# Side-chain replacements in an antibody Fv against a DUF721 protein

The target was a DUF721 domain-containing protein from Spirochaetales, possibly one domain of it: MVLRRLKIDPHDPKNSLGFAWQEIVTERLYPHVKIVDIKMHTLVLRADHPSWAQITMMQQKRIIGELQRRYPSLEITTIQVIT

The starting Fv, numbered sequentially along each chain, was: VH: EVQLVQSGGDLVQPGGSLRLSCAVSGFAPSDYIITWVRQAPGRGLEWVSLIVGSIVILYADSVKGRFTISRDNSKNTLYLQMNSLRVEDTAVYYCARVDIIPNPGVYLGYWGQGTLVTVSS VL: DIQMTQSPSALSASVGDRVTITCQASQDISDDVNWYQQKPGKAPKLLIYDASTLHTGVPSRFSGGGSGTDFTFTISSLQPEDIATYYCHQLYDIHTTFGQGTKVELK

Modelled complex:
Amino acid sequence: MVLRRLKIDPHDPKNSLGFAWQEIVTERLYPHVKIVDIKMHTLVLRADHPSWAQITMMQQKRIIGELQRRYPSLEITTIQVIT
Amino acid sequence: EVQLVQSGGDLVQPGGSLRLSCAVSGFAPSDYIITWVRQAPGRGLEWVSLIVGSIVILYADSVKGRFTISRDNSKNTLYLQMNSLRVEDTAVYYCARVDIIPNPGVYLGYWGQGTLVTVSS
Amino acid sequence: DIQMTQSPSALSASVGDRVTITCQASQDISDDVNWYQQKPGKAPKLLIYDASTLHTGVPSRFSGGGSGTDFTFTISSLQPEDIATYYCHQLYDIHTTFGQGTKVELK
């Protein structure tokens, strides 16, 4: 499912992120928050409800920290959450 | 102007129940994360619970199963229902608004005035 | 849960002194530390967020620093109105926690 949504090429680091997303975003957020795109240094996410968007933004430094640790070549520094 | 006005503090016996209120103005409570933080006499700050929008509620382990946070949007009021109270629940209880700054910062920017709950025989 | 350990628990200083308080997180929390001031009978007031950013209206004698697990809070020249208890606070994890507080008194 995640591979199809990201149009996964396994040699592209963006595709590896799809496999690790549940570990990065936590079990509570995973059913409600999905990766949409990476634009420059921004990870774009979609939340299925404004409340889940708020929780995601409250935890943004944790998520960015995990992204930078696991995928430093993506150089993600910001998160944008759309609903 | 943003305000959080608290009420409902009292003296109660162990095993008793009490409902605290936090009436908000200057913002829509459904648009923000609201949290409860307590402070036992002469001690530090301890997080109790939070509510996000309409659907997400979290509790500290020390109060889980005994305390229930809720919100009445028609009255712009948050409630903390406290059941099975213990002496160690004695504290000043604060409600506070979580502010999220996009570049990025997350902090408790606005606080209620606090209300004292005393659990004693 | 992430534990926040403040040091010292209390200190006495004279007007004009430099005061330094430290806070240690039980895990790496990047720069996600806030500092609050609380005067007796009052709610806490935010001074610093993101370890080092002064909140609007906070005097420049207050500063903060650090990253990872070790954080500092400094009052460069203590004023009488700075007598209060200071708390570090993390919201890196949704189960937010506070340090135990540092009481600052006049000598």

All structures and binding outcomes described here were predicted by computation, not measured.

Step 1. Heavy I100H replaced a CDR-H3 isoleucine that rested against Met57 and Met58 on a target helix. The variant was a poorer predicted binder, and the starting design remained the parent. His100 held no steady contact, and new hydrogen bonds from heavy Ser54 to target His49 and Ser51 did not compensate. A polar ring probably suited the methionines less well than an aliphatic side chain.

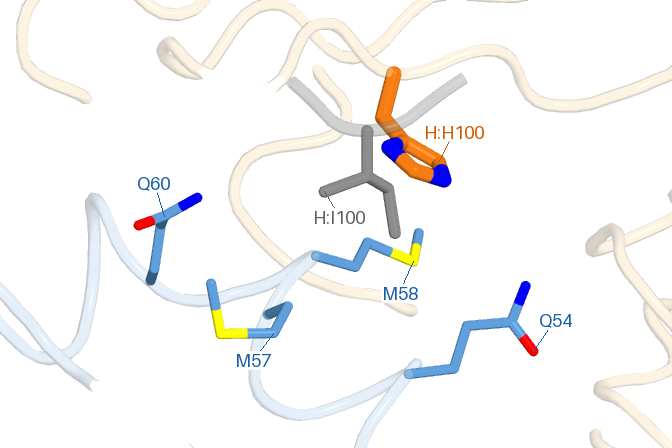
Heavy I100H beside target Gln54, Met57, Met58 and Gln60, with the old side chain gray, the new orange and the target blue. These views use one predicted model apiece and draw its polar contacts as dashes; some don't hold up in repeat predictions, and the text doesn't count them.

Step 2. Heavy I57T and L58Y altered neighbors in CDR-H2, where Ile57 had no lasting contact and Leu58 lay against target Arg28. The pair was predicted to bind more tightly and became the parent. Thr57 formed a backbone hydrogen bond with Arg28, Tyr58 spanned Arg28 and target Ile55, and light Ile94 met target Gln59. Tyrosine's broad ring plausibly bridged loop and helix, although neither replacement was tested alone.

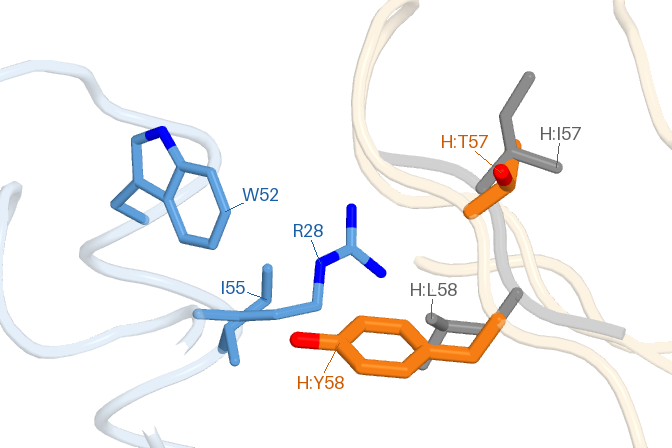
Heavy I57T and L58Y with target Arg28, Trp52 and Ile55.

Step 3. Light I94F put an aromatic ring in place of the CDR-L3 isoleucine touching target Gln59. The calculation disfavored it. Phe94 only grazed target Thr26, Met58 and Gln59, suggesting that the rigid ring could not settle where the branched chain had.

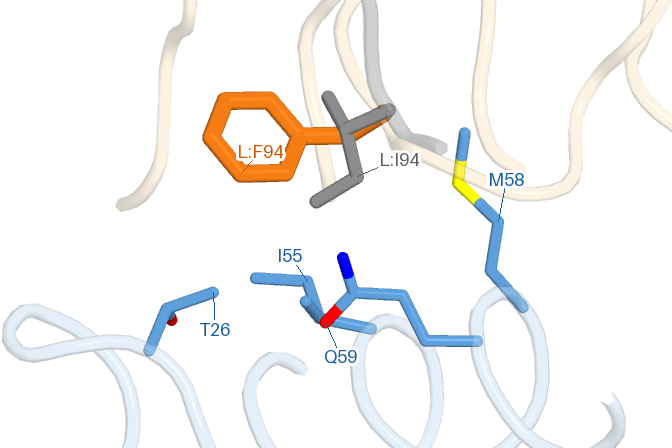
Light I94F with target Thr26, Ile55, Met58 and Gln59.

Step 4. Heavy V52L and P104K were combined with light L91V and I94E. Heavy Val52 had contacted target Ser51, Gln54 and Ile55, and heavy Pro104 target Lys61; light Leu91 and Ile94 had met target Met58 and Gln59, respectively. The set was predicted to be strongly deleterious and was dropped. Leu52 lost Ile55, Val91 scarcely reached Met58, and light Asp31 lost its salt bridge to Lys61. Lys104 made a backbone hydrogen bond with Lys61, while Glu94 hydrogen-bonded to Gln59 but brought a charge against Met58. That charge or the altered fit at heavy 52 may have been costly, but no single cause was isolated.

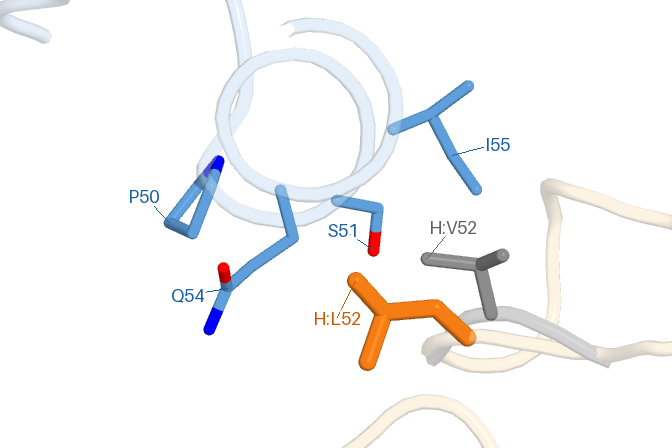
Heavy V52L with target Pro50, Ser51, Gln54 and Ile55.

Step 5. Light L91A shortened the CDR-L3 leucine lying against target Met58. Predicted binding was essentially unchanged, and the parent stood. Alanine made only glancing contact, so the leucine apparently contributed little.

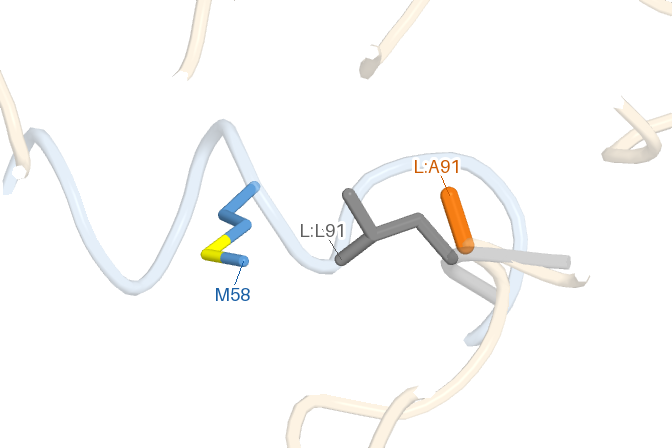
Light L91A with target Met58.

Step 6. Heavy T57I and Y58L reversed step 2, accompanied by heavy D31K and P104S. Thr57 had bonded to target Arg28, Tyr58 had covered Arg28 and Ile55, Asp31 had a backbone hydrogen bond with target Gln54, and Pro104 touched target Lys61. The combination was predicted to be neutral and was not kept. The contacts gained in step 2 disappeared, while Lys31 preserved the Gln54 bond. Heavy Ile101, Asn103 and Ser104 formed backbone hydrogen bonds with target Gln60, so gains in CDR-H3 may have offset losses in CDR-H2.

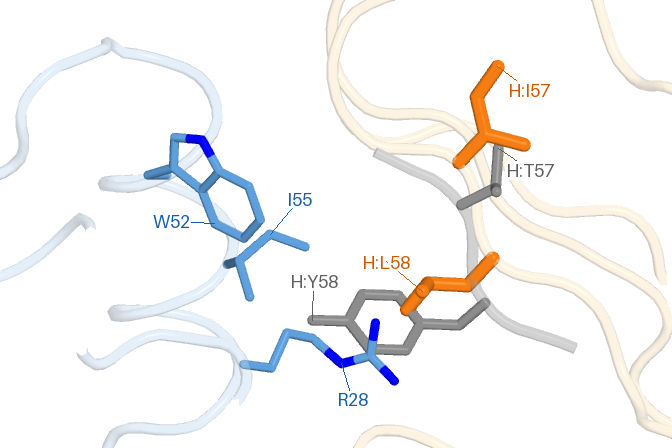
Heavy T57I and Y58L with target Arg28, Trp52 and Ile55.

Step 7. Heavy I100L exchanged the isoleucine on target Met57 and Met58 for its isomer. The calculation showed no clear preference, and isoleucine stayed. Leucine retained both methionines. Together with step 1, this suggested that aliphatic character mattered here more than exact branching.

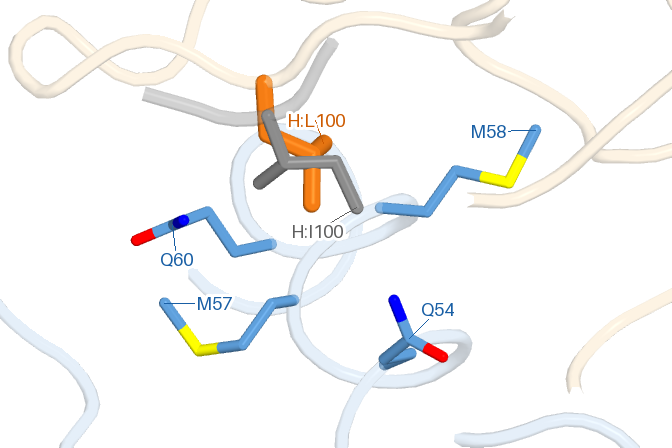
Heavy I100L with target Gln54, Met57, Met58 and Gln60.

Step 8. Heavy Y32W enlarged a CDR-H1 residue that only brushed target Gln54. This was a better predicted binder and became the parent. Trp32 had no steady target contact, heavy Asp31 lost its bond to Gln54, and light Leu91 drew back from target Met58. The contacts did not explain the gain; an effect on loop conformation was one possibility.

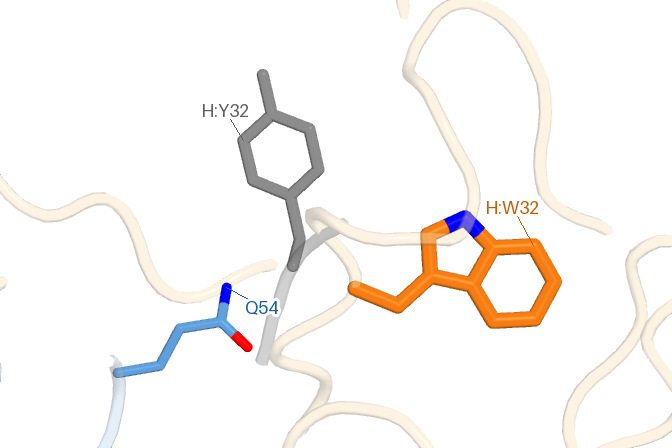
Heavy Y32W with target Gln54.

Step 9. Heavy I101V, P104K and Y107F in CDR-H3 were joined by light S30M in CDR-L1. Of the old residues, only Pro104 steadily engaged the target, lying against Gln60 and Lys61 with a backbone hydrogen bond to the latter. The calculation favored the set, and it was carried forward whole. Lys104 kept that bond, Met30 settled against Lys61, and Phe107 stayed off the target. Val101 and heavy Asn103 made backbone hydrogen bonds with Gln60, Asn103 reached target Thr78, and heavy Val98 met target Met58. Removing proline may have let the loop reseat, and methionine suited lysine's aliphatic stem, but the credit could not be divided. P104K had also appeared in the disfavored set of step 4.

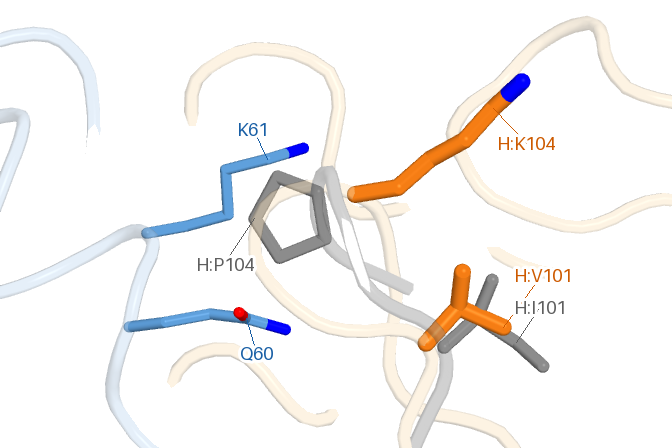
Heavy I101V and P104K with target Gln60 and Lys61.

Step 10. Heavy I33V trimmed a CDR-H1 isoleucine resting on target Gln54. The replacement was predicted to be neutral and was not retained. Val33 touched both Gln54 and target Met58, while heavy Val98 lost Met58, seemingly an even trade.

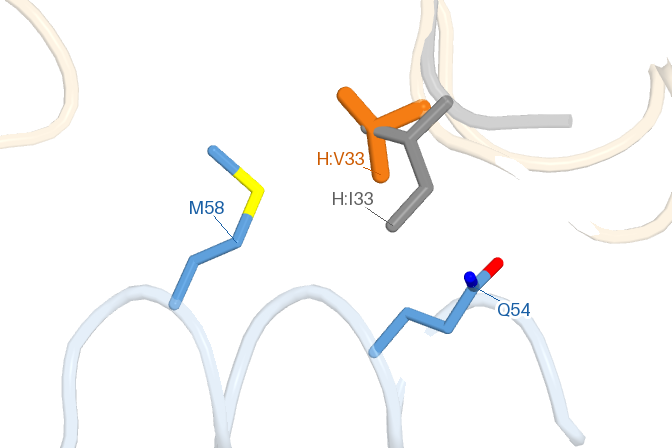
Heavy I33V with target Gln54 and Met58.

Step 11. Heavy I33V, again at the Gln54 contact, was paired with light T96N, at a position without steady target contact. Predicted binding stayed level with the parent, which was kept. Val33 again added target Met58, and Asn96 remained unengaged. Heavy Asp31 regained its Gln54 bond, perhaps balancing the loss of Met58 by heavy Leu50 and Val98.

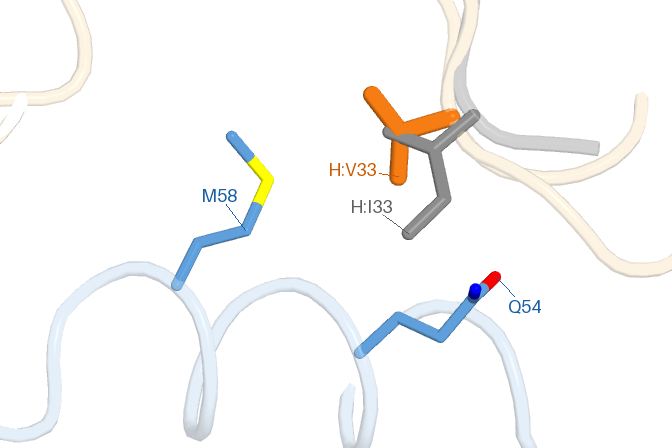
Heavy I33V, from the pair with light T96N, beside target Gln54 and Met58.

Step 12. Heavy V56I and light L91F enlarged a valine on target Trp52 and Ile55 and a leucine that now only skimmed target Met58. The pair was neither favored nor disfavored by the calculation and was set aside. Ile56 added target Ser51, Phe91 reached Met58, and light Met30 extended to target Ile64 and Gly65. However, heavy Val52 lost its bond to Ser51, and heavy Ile55 left target His49 and Ser51. The extra bulk appeared merely to redistribute contact.

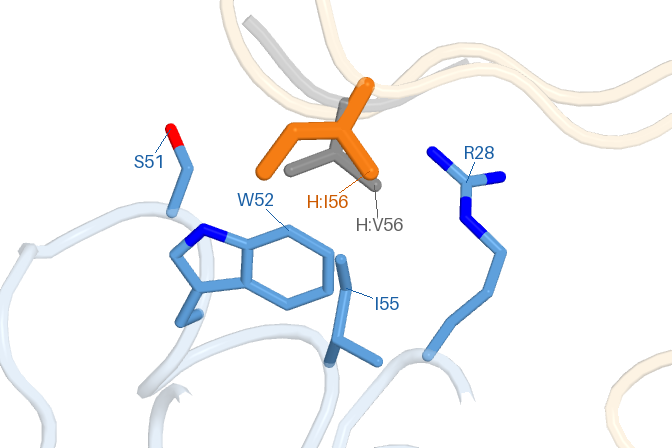
Heavy V56I with target Arg28, Ser51, Trp52 and Ile55.

Step 13. Heavy V106T introduced a hydroxyl into a CDR-H3 residue touching target Met58. Predicted binding hardly moved, and valine stayed. Thr106 lay only loosely near target Met57, Met58 and Gln60, implying that close nonpolar contact was dispensable here.

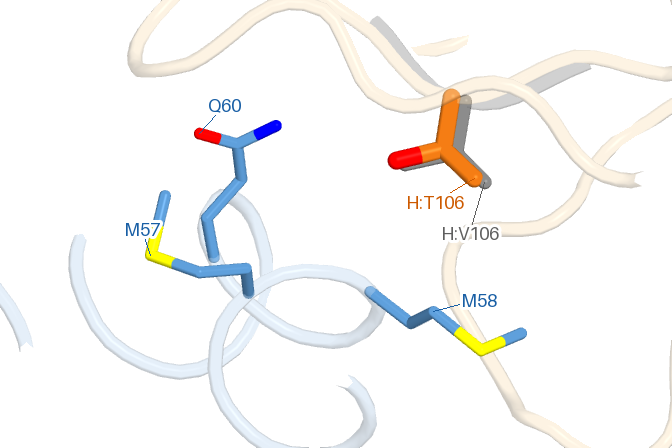
Heavy V106T with target Met57, Met58 and Gln60.

Step 14. Heavy V106T, at the same Met58 contact, was combined with heavy P29F, where the CDR-H1 proline had no stable hold on the target. The variant was a comparable predicted binder and was not adopted. Phe29 stayed unengaged and Thr106 loose. Heavy Asp31 bonded to target Gln54 and light Met30 reached target Ile64 and Gly65, while heavy Val52 lost its bond to target Ser51 and heavy Tyr58 left target Ile55. These shifts may have canceled.

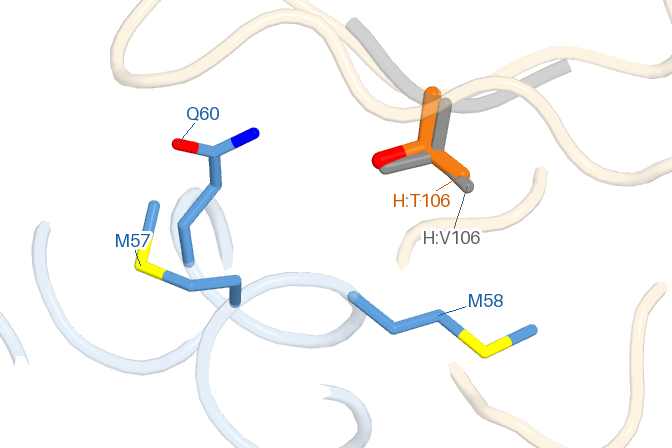
Heavy V106T, from the pair with heavy P29F, beside target Met57, Met58 and Gln60.

Step 15. Heavy L50I altered the branching of a CDR-H2 leucine against target Met58. It was predicted to be neutral, leaving the parent in place. Ile50 kept the contact, and heavy Ser54 gained a backbone hydrogen bond with target Ser51. Either isomer apparently served.

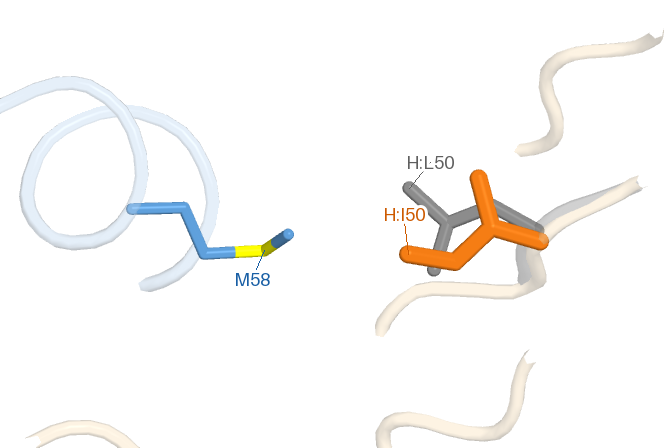
Heavy L50I with target Met58.

The best design was that of step 9, carrying heavy Y32W, I57T, L58Y, I101V, P104K and Y107F with light S30M. It was a far better predicted binder than the start, with a confidently modelled interface.

Its sequence was: VH: EVQLVQSGGDLVQPGGSLRLSCAVSGFAPSDWIITWVRQAPGRGLEWVSLIVGSIVTYYADSVKGRFTISRDNSKNTLYLQMNSLRVEDTAVYYCARVDIVPNKGVFLGYWGQGTLVTVSS VL: DIQMTQSPSALSASVGDRVTITCQASQDIMDDVNWYQQKPGKAPKLLIYDASTLHTGVPSRFSGGGSGTDFTFTISSLQPEDIATYYCHQLYDIHTTFGQGTKVELK

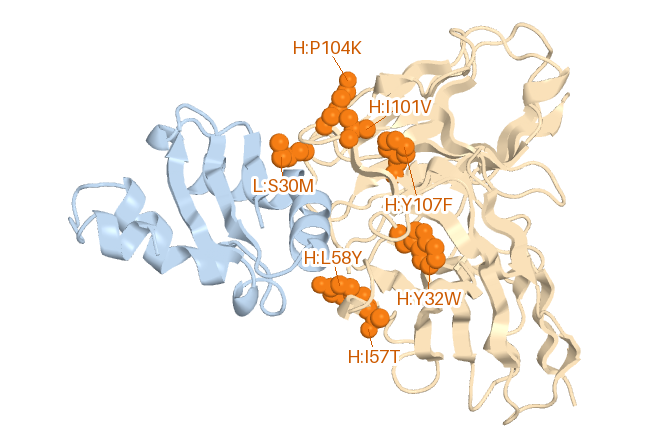
The final complex, with the target pale blue, the binder pale orange and side chains differing from the start as orange spheres.

The predictions favored a binder that covered the target's helical surface with nonpolar side chains. Target Met57 and Met58 suited isoleucine or leucine at heavy 100, supported by heavy Leu50 and Val98. Target Ser51, Trp52 and Ile55 were covered by valines at heavy 52 and 56, and heavy Thr57 with Tyr58 extended the interface to target Arg28. Heavy Trp32 was favored without steady contact.

Around this patch, the favored design offered target Gln60 backbone hydrogen bonds from heavy 101 and 103. It met target Lys61 with salt bridges from light Asp31 and Asp50 and packing from light Met30 and Tyr92. Light 91 and heavy 33, 50 and 106 tolerated the neutral replacements described, but additional contacts alone did not ensure tighter predicted binding. The calculation argued against histidine at heavy 100, phenylalanine in place of the compact isoleucine at light 94, and the combination of heavy Leu52 and Lys104 with light Val91 and Glu94.